The target is a RidA family protein from Gammaproteobacteria.

Target sequence: MTIDRYGLVNEPGRPCMSLALATDCWMTVCATAPERVPDVADQTRQVLDILDYYLEESGVSMDDGLLTAMVWLKDITDYAAMNDVWNDWIGERSAPVRCCLQANMARPEMLVEIKLIAAR

Starting minibinder: SKKEKLEKLMEEFKKELKELAKELGDEDADISVKIAEGFVVVKFGDRKFVHPADNVEGFDKFKEKTLKKLRQ

The predicted pose of the binder on its target:
């Protein structure tokens, strides 16, 4: 079994982690927005762009490769605005199983974080 | 260095984006190319695009995809 790792972080003062990894059969990726303006739609678009980058890097099928998603929101009242961006991003894809929860985020300016698991 | 290569590619892409804005008739579009949180963040008007800063060799592909989306 080969494990490909992407987005390695190994710097003093930061957590050691991979932003994404892929096995022979599946991949996972987790992201927050790099430019954290106080607009959940803007942050969600950036997150989904990052997820797309690693989905493509991992060879995930664009039509039906998504398996499950976890969405964390700092404020659950942002649910509708995040969903508008999410639904547009899903487009014609087969949608994954999804949960969406309110959570205290690792930093106060983070409005959304999304983790995916996908088949490859 | 990879950092210097990336900075040059970013400067060149910003110039390409300004030319695209003129081509599309949107010469006053707000354009920026900068690094935030380990990603290149490209802004063209109301559009944003992101690319991992540690993938310098993939930058040309990122540029091509971004330009294609902006022309749609």
């Amino acid at each position: 079994m080969t494990i490909d790792r992407y987005g390695l972080v190994n710097e003093p003062g930061r957590p050691c982690m991979s932003l994404a990894l892929a096995t022979d059969c599946w991949m996972t990726v987790c992201a927050t927005a790099p430019e954290r303006v106080p607009d959940v739609a803007d942050q969600t678009r950036q997150v989904l762009d990052i997820l797309d980058y690693y989905l493509e890097e991992s060879g995930v099928s664009m039509d039906d490769g998504l398996l499950t998603a976890m969405v964390w929101l700092k404020d659950i009242t942002d649910y509708a605005a995040m969903n508008d961006v999410w639904n547009d991003w899903i487009g014609e894809r087969s949608a994954p199983v999804r949960c969406c929860l309110q959570a205290n985020m690792a930093r106060p300016e983070m409005l959304v974080e999304i983790k995916l698991i996908a088949a490859r | 260095s990879k950092k210097e290569k990336l900075e040059k590619l970013m400067e060149e892409f910003k110039k390409e984006l300004k030319e695209l804005a003129k081509e599309l008739g949107d010469e006053d579009a707000d354009i920026s190319v900068k690094i935030a949180e380990g990603f290149v963040v490209v802004k063209f008007g109301d559009r944003k695009f992101v690319h991992p800063a540690d993938n310098v060799e993939g930058f040309d592909k990122f540029k091509e995809k971004t330009l294609k989306k902006l022309r749609q």

All structures and binding effects here are computed predictions and should not be taken as experimental findings.

In the first round, V41D, placed in the starting design, is predicted to shift binding very unfavorably. The binder's V41, on strand 2, only grazes the target's P34 and E35, yet the variant has no reliable pose. The likely cost is a partly buried carboxylate beside the acidic E35.

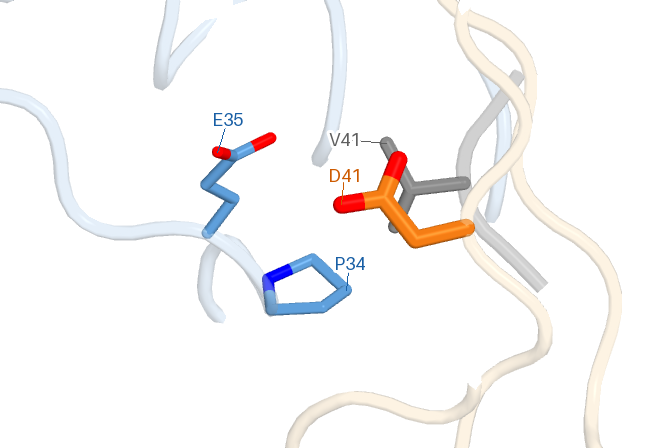
V41D beside the target's P34 and E35, with the old side chain gray, the new one orange and target residues blue. Dashes in these pictures mark polar contacts in a single prediction; a bond that most other predictions lack is treated as absent in the text.

Grafting P52L onto the parent (the best design so far, still the starting one) is predicted to loosen its grip sharply. The binder's strand 3 proline rests against the target's Y53, and with leucine no dependable pose emerges. The compact ring may both suit the tyrosine's face and set the local backbone shape.

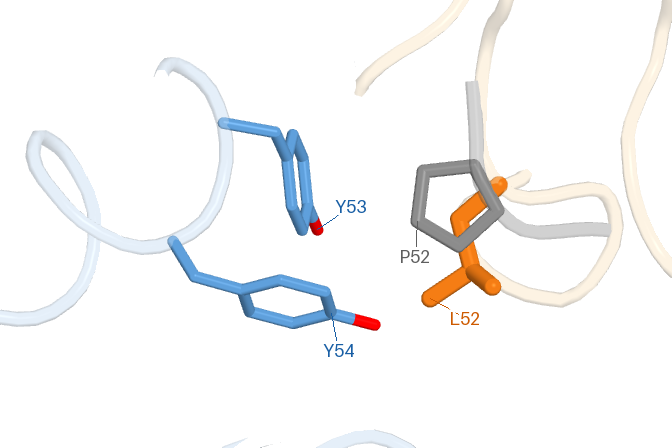
P52L with the target's Y53 and Y54.

The F39Y and N55I variant is predicted to bind less avidly than the parent. On binder strand 2, tyrosine keeps phenylalanine's contacts with the target's P34 and I50 but loses L19. In a binder loop, isoleucine trades a hydrogen bond to the target's Y53 for nonpolar contact. Either loss could be responsible.

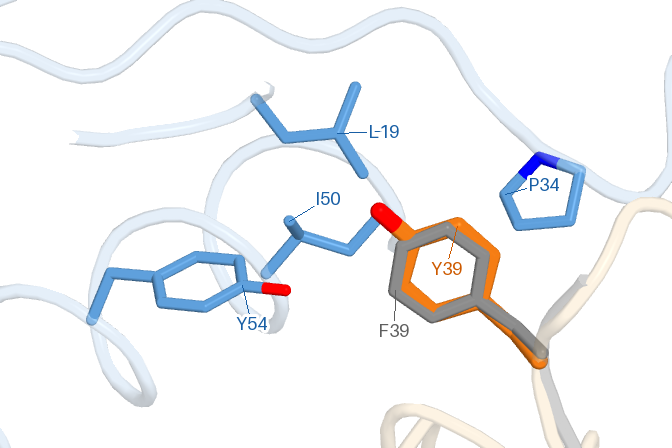
F39Y among the target's L19, P34, I50 and Y54.

The next round, N55D, is classed as affinity-enhancing in the prediction. Aspartate keeps the hydrogen bond to the target's Y53 and also lies against that residue. A carboxylate is a good acceptor for a tyrosine hydroxyl, which may outweigh repulsion from the target's nearby E57. This variant becomes the parent.

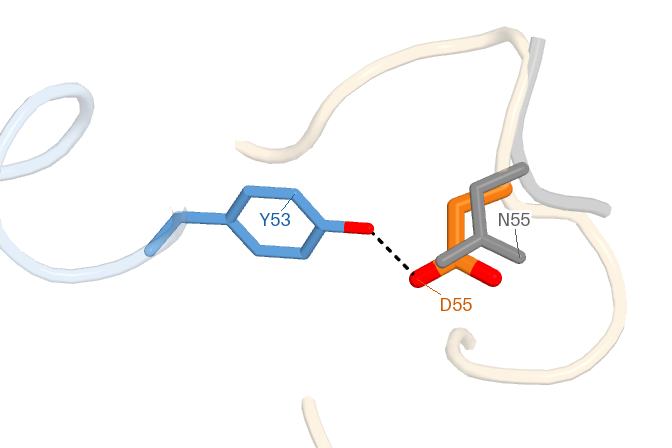
N55D beside the target's Y53.

With D54E, the modelled grip is no tighter or looser than before. This binder loop residue brushes the target's G7, and the longer glutamate adds only a glancing touch on Y54, apparently too little to matter. The swap is dropped.

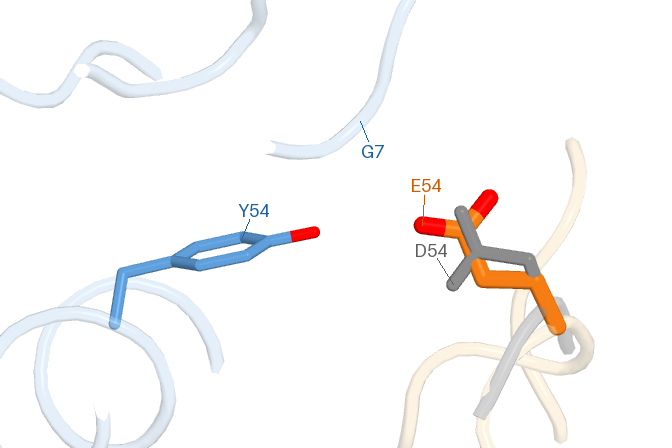
D54E near the target's G7 and Y54.

Versus the parent, A36M with F49M is expected to bind about equally well. On binder strand 1, M36 extends alanine's contact with the target's P34 to E35, while position 49 on strand 3 still only skims the target's D49. The salt bridge to E35 passes from the binder's K34 to its K43, so gains and losses may cancel. Neither swap is kept.

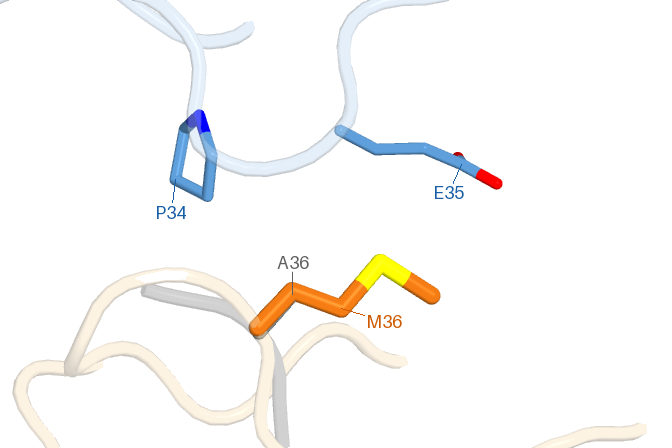
A36M with the target's P34 and E35.

A36L and K65R, placed together in the parent, leave predicted binding about where it was. Leucine also reaches the target's E35, and the binder's K34 again loses its bridge there. On binder helix 2, arginine preserves lysine's salt bridge to the target's E56, as expected of another long cation. The parent stays.

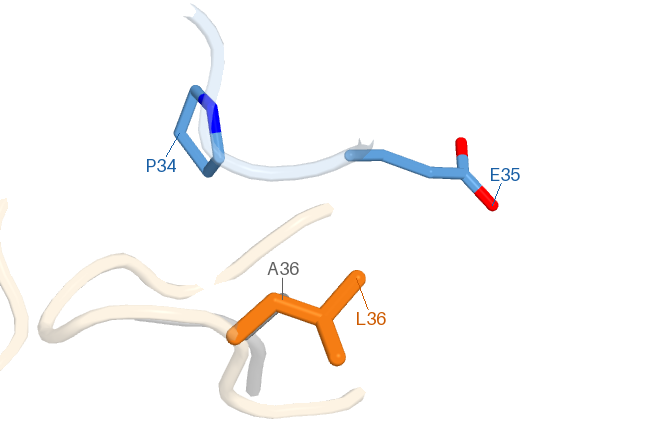
A36L with the target's P34 and E35.

Grafting on A36V leaves the computed grip essentially unchanged. Valine sits against the target's P34 just as alanine does. This binder position seems to accept several nonpolar sizes without rewarding bulk, and alanine remains.

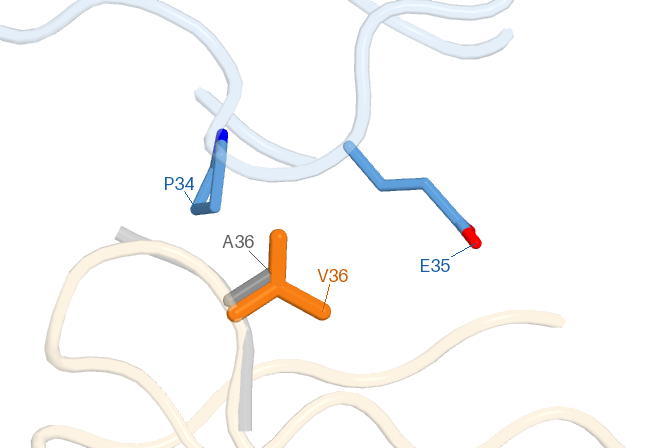
A36V with the target's P34 and E35.

The K48L and H51F variant, changed twice on binder strand 3, is expected to bind less avidly than the parent. K48 forms salt bridges with the target's E35 and D42 and leans on Q46, whereas leucine makes only faint contacts. F51 presses on the target's Y53, which histidine merely grazes. With both changed at once, the loss cannot be assigned to either.

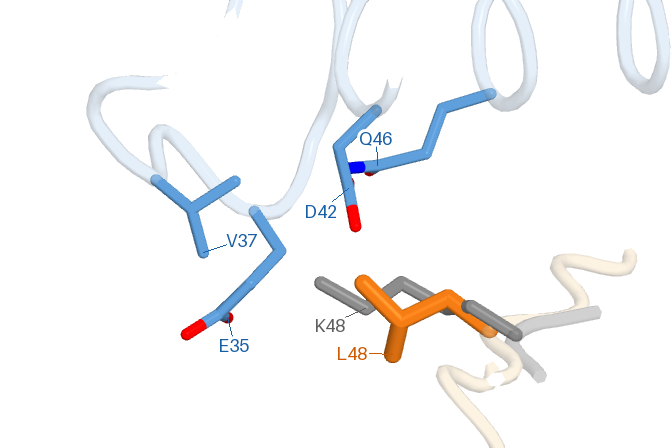
K48L among the target's E35, V37, D42 and Q46.

F39L is predicted to be strongly affinity-reducing. The binder's F39 spans a hydrophobic patch made of the target's L19, P34 and I50, and the leucine variant cannot be placed with confidence. Hydrophobicity alone seems insufficient, and the patch probably needs the reach and flat face of the ring.

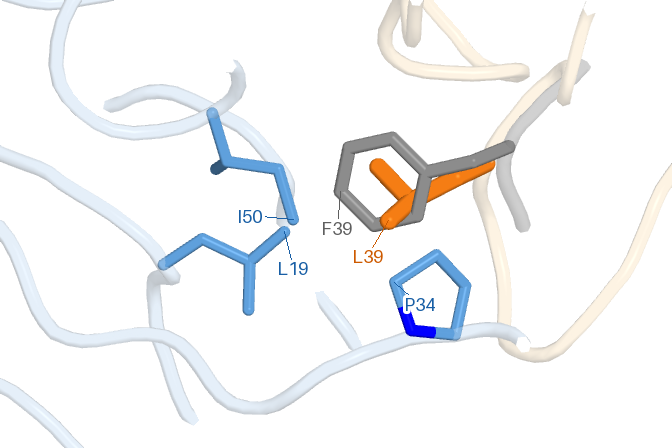
F39L among the target's L19, P34 and I50.

With H51F and K65L, the modelled grip is looser than before. F51 again lies against the target's Y53, while leucine gives up the salt bridge to E56 and finds no steady partner. The lost bridge is a plausible cause, but H51F now appears in two weaker variants and is also suspect.

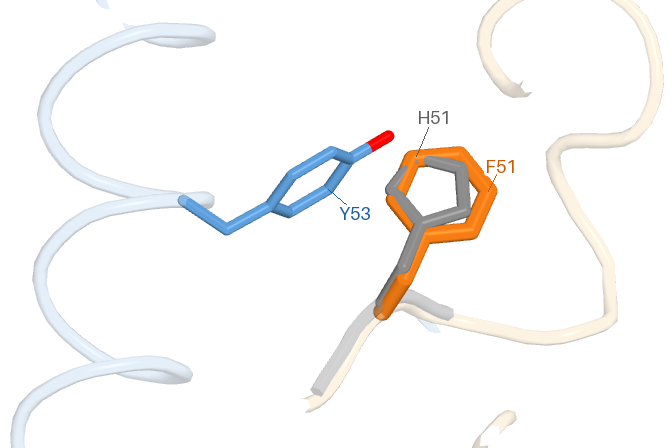
H51F beside the target's Y53.

Versus the parent, K34L is expected to bind about equally well. The swap, on binder strand 1, replaces a salt bridge to the target's E35 with a passing touch. That bridge seems dispensable, perhaps because water competes for both charges. The parent is retained.

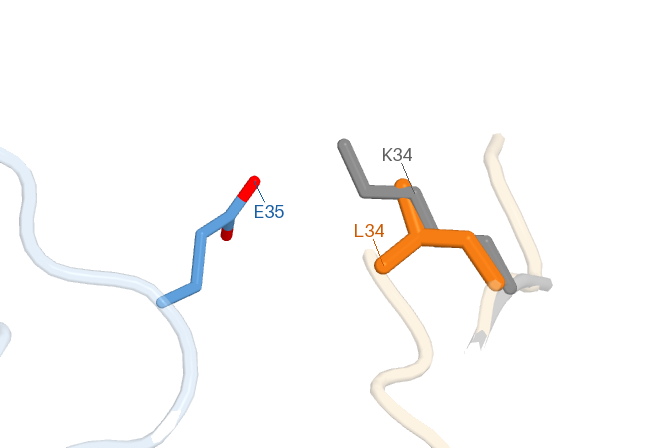
K34L beside the target's E35.

K48D, placed in the parent, leaves predicted binding roughly where it was. Despite the charge reversal, aspartate finds a partner in the target's R45, though it loses the bridges to E35 and D42 and sits close to D42's like charge. The binder's K34 and A36 gain contact with E35, and V41 with P34. These changes may balance, and the swap is not kept.

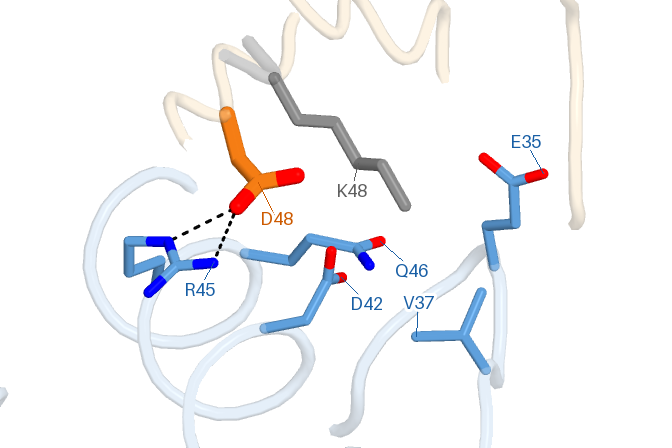
K48D among the target's E35, V37, D42, R45 and Q46.

Grafting K34F and F39Y onto the parent is predicted to loosen its grip. F34 rests on the target's E35, whose salt bridge passes to the binder's K43, and Y39 once more loses the target's L19. Since K34L is neutral and both F39Y variants fare worse, a hydroxyl in the hydrophobic patch is the likelier problem, though it is never tested alone.

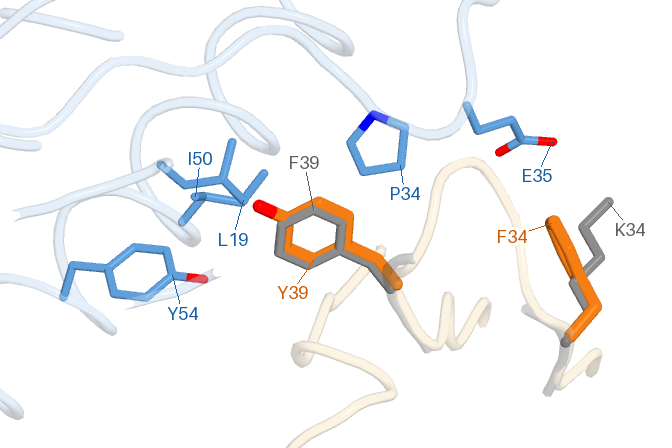
F39Y and K34F with the target's L19, P34, E35, I50 and Y54.

The V50R variant is predicted to bind far less avidly than the parent. The binder's V50, on strand 3, nestles against the target's Q46, D49 and I50, and arginine yields no trustworthy pose. There is probably no room for a long, charged side chain, even with an acid nearby.

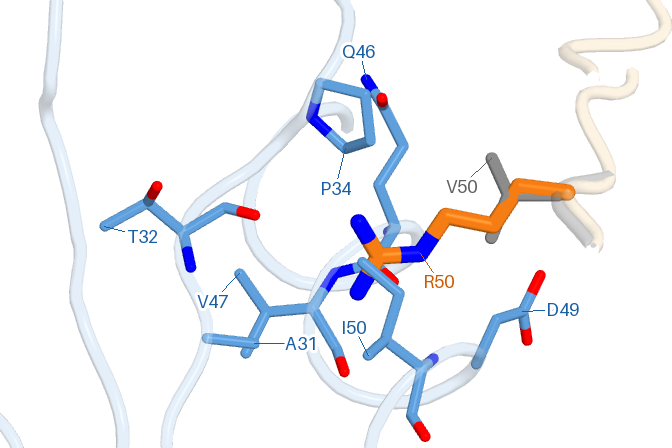
V50R, laid onto the parent's pose, with target residues including P34, Q46, D49 and I50.

K48A is classed as affinity-enhancing in the prediction. Alanine gives up both salt bridges and only brushes the target's R45 and Q46, but the binder's K34 and A36 gain contact with E35, and V41 with P34. A short side chain may let the sheet sit closer. K48D makes the same gains without benefit, perhaps because of its charge beside D42. K48A joins the parent.

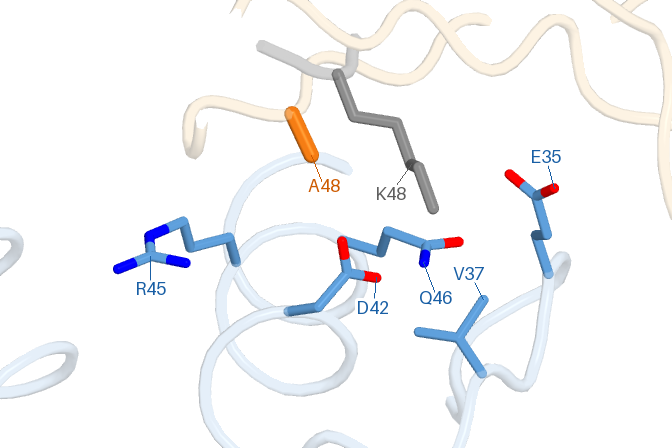
K48A among the target's E35, V37, D42, R45 and Q46.

With F13L, the modelled grip is no tighter or looser than before. Neither side chain at this position in binder helix 1 makes steady contact with the target, which fits the result. The swap is dropped.

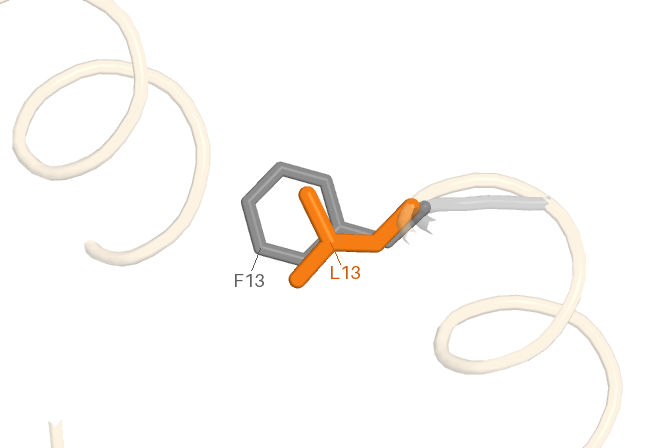
F13L, with no target residue close enough to be drawn.

Versus the parent, R47D with V50A is expected to bind better. On binder strand 3, R47 has no steady partner, whereas D47 forms a salt bridge with the target's R45. A50 gives up valine's packing against the target's Q46 and D49 but keeps the I50 contact and a backbone hydrogen bond to D49. The binder's V41, K43 and F49 newly meet the target's Q46, D42 and D49, respectively. Charge pairing and a closer fit may both contribute, and both swaps are kept.

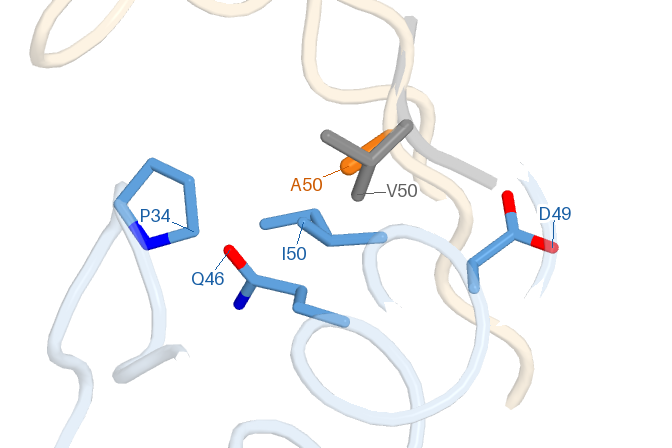
V50A among the target's P34, Q46, D49 and I50.

The best design overall carries R47D, K48A, V50A and N55D. It has a confidently modelled interface and is predicted to bind far better than the starting design.

Final sequence: SKKEKLEKLMEEFKKELKELAKELGDEDADISVKIAEGFVVVKFGDDAFAHPADDVEGFDKFKEKTLKKLRQ

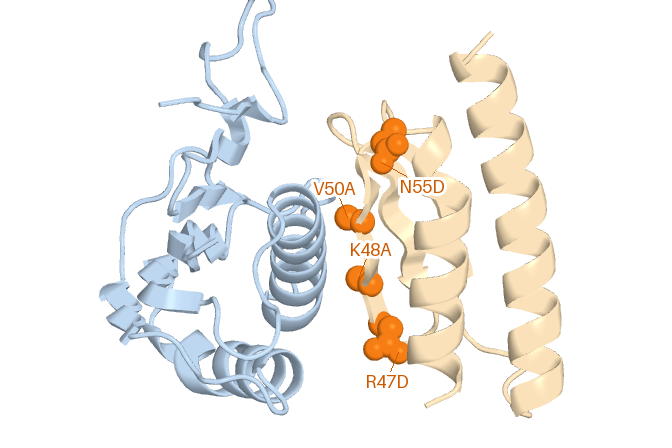
The final complex, with the target pale blue, the binder pale orange and side chains that differ from the start as orange spheres.

The predictions favor a binder sheet that lies close to the target, anchored at two sites. The target's L19, P34 and I50 call for phenylalanine at binder position 39, with leucine strongly disfavored and tyrosine suspect. The target's Y53 is best served by proline at 52 and a hydrogen-bonding aspartate at 55, while phenylalanine at 51 appears only in variants predicted to be weaker.

Between these anchors, the models prefer small, uncharged side chains: valine at binder position 41 and alanine at 48 and 50, the last tested only alongside R47D. Aspartate at 41 and arginine at 50 are to be avoided. Charges seem better placed around the edge, where the binder's D47 meets the target's R45, K43 meets E35 and D42, K61 meets E56, and K69 meets D49. Binder positions 34, 36 and 54 tolerate some change, but none of the swaps tried there brings a predicted gain.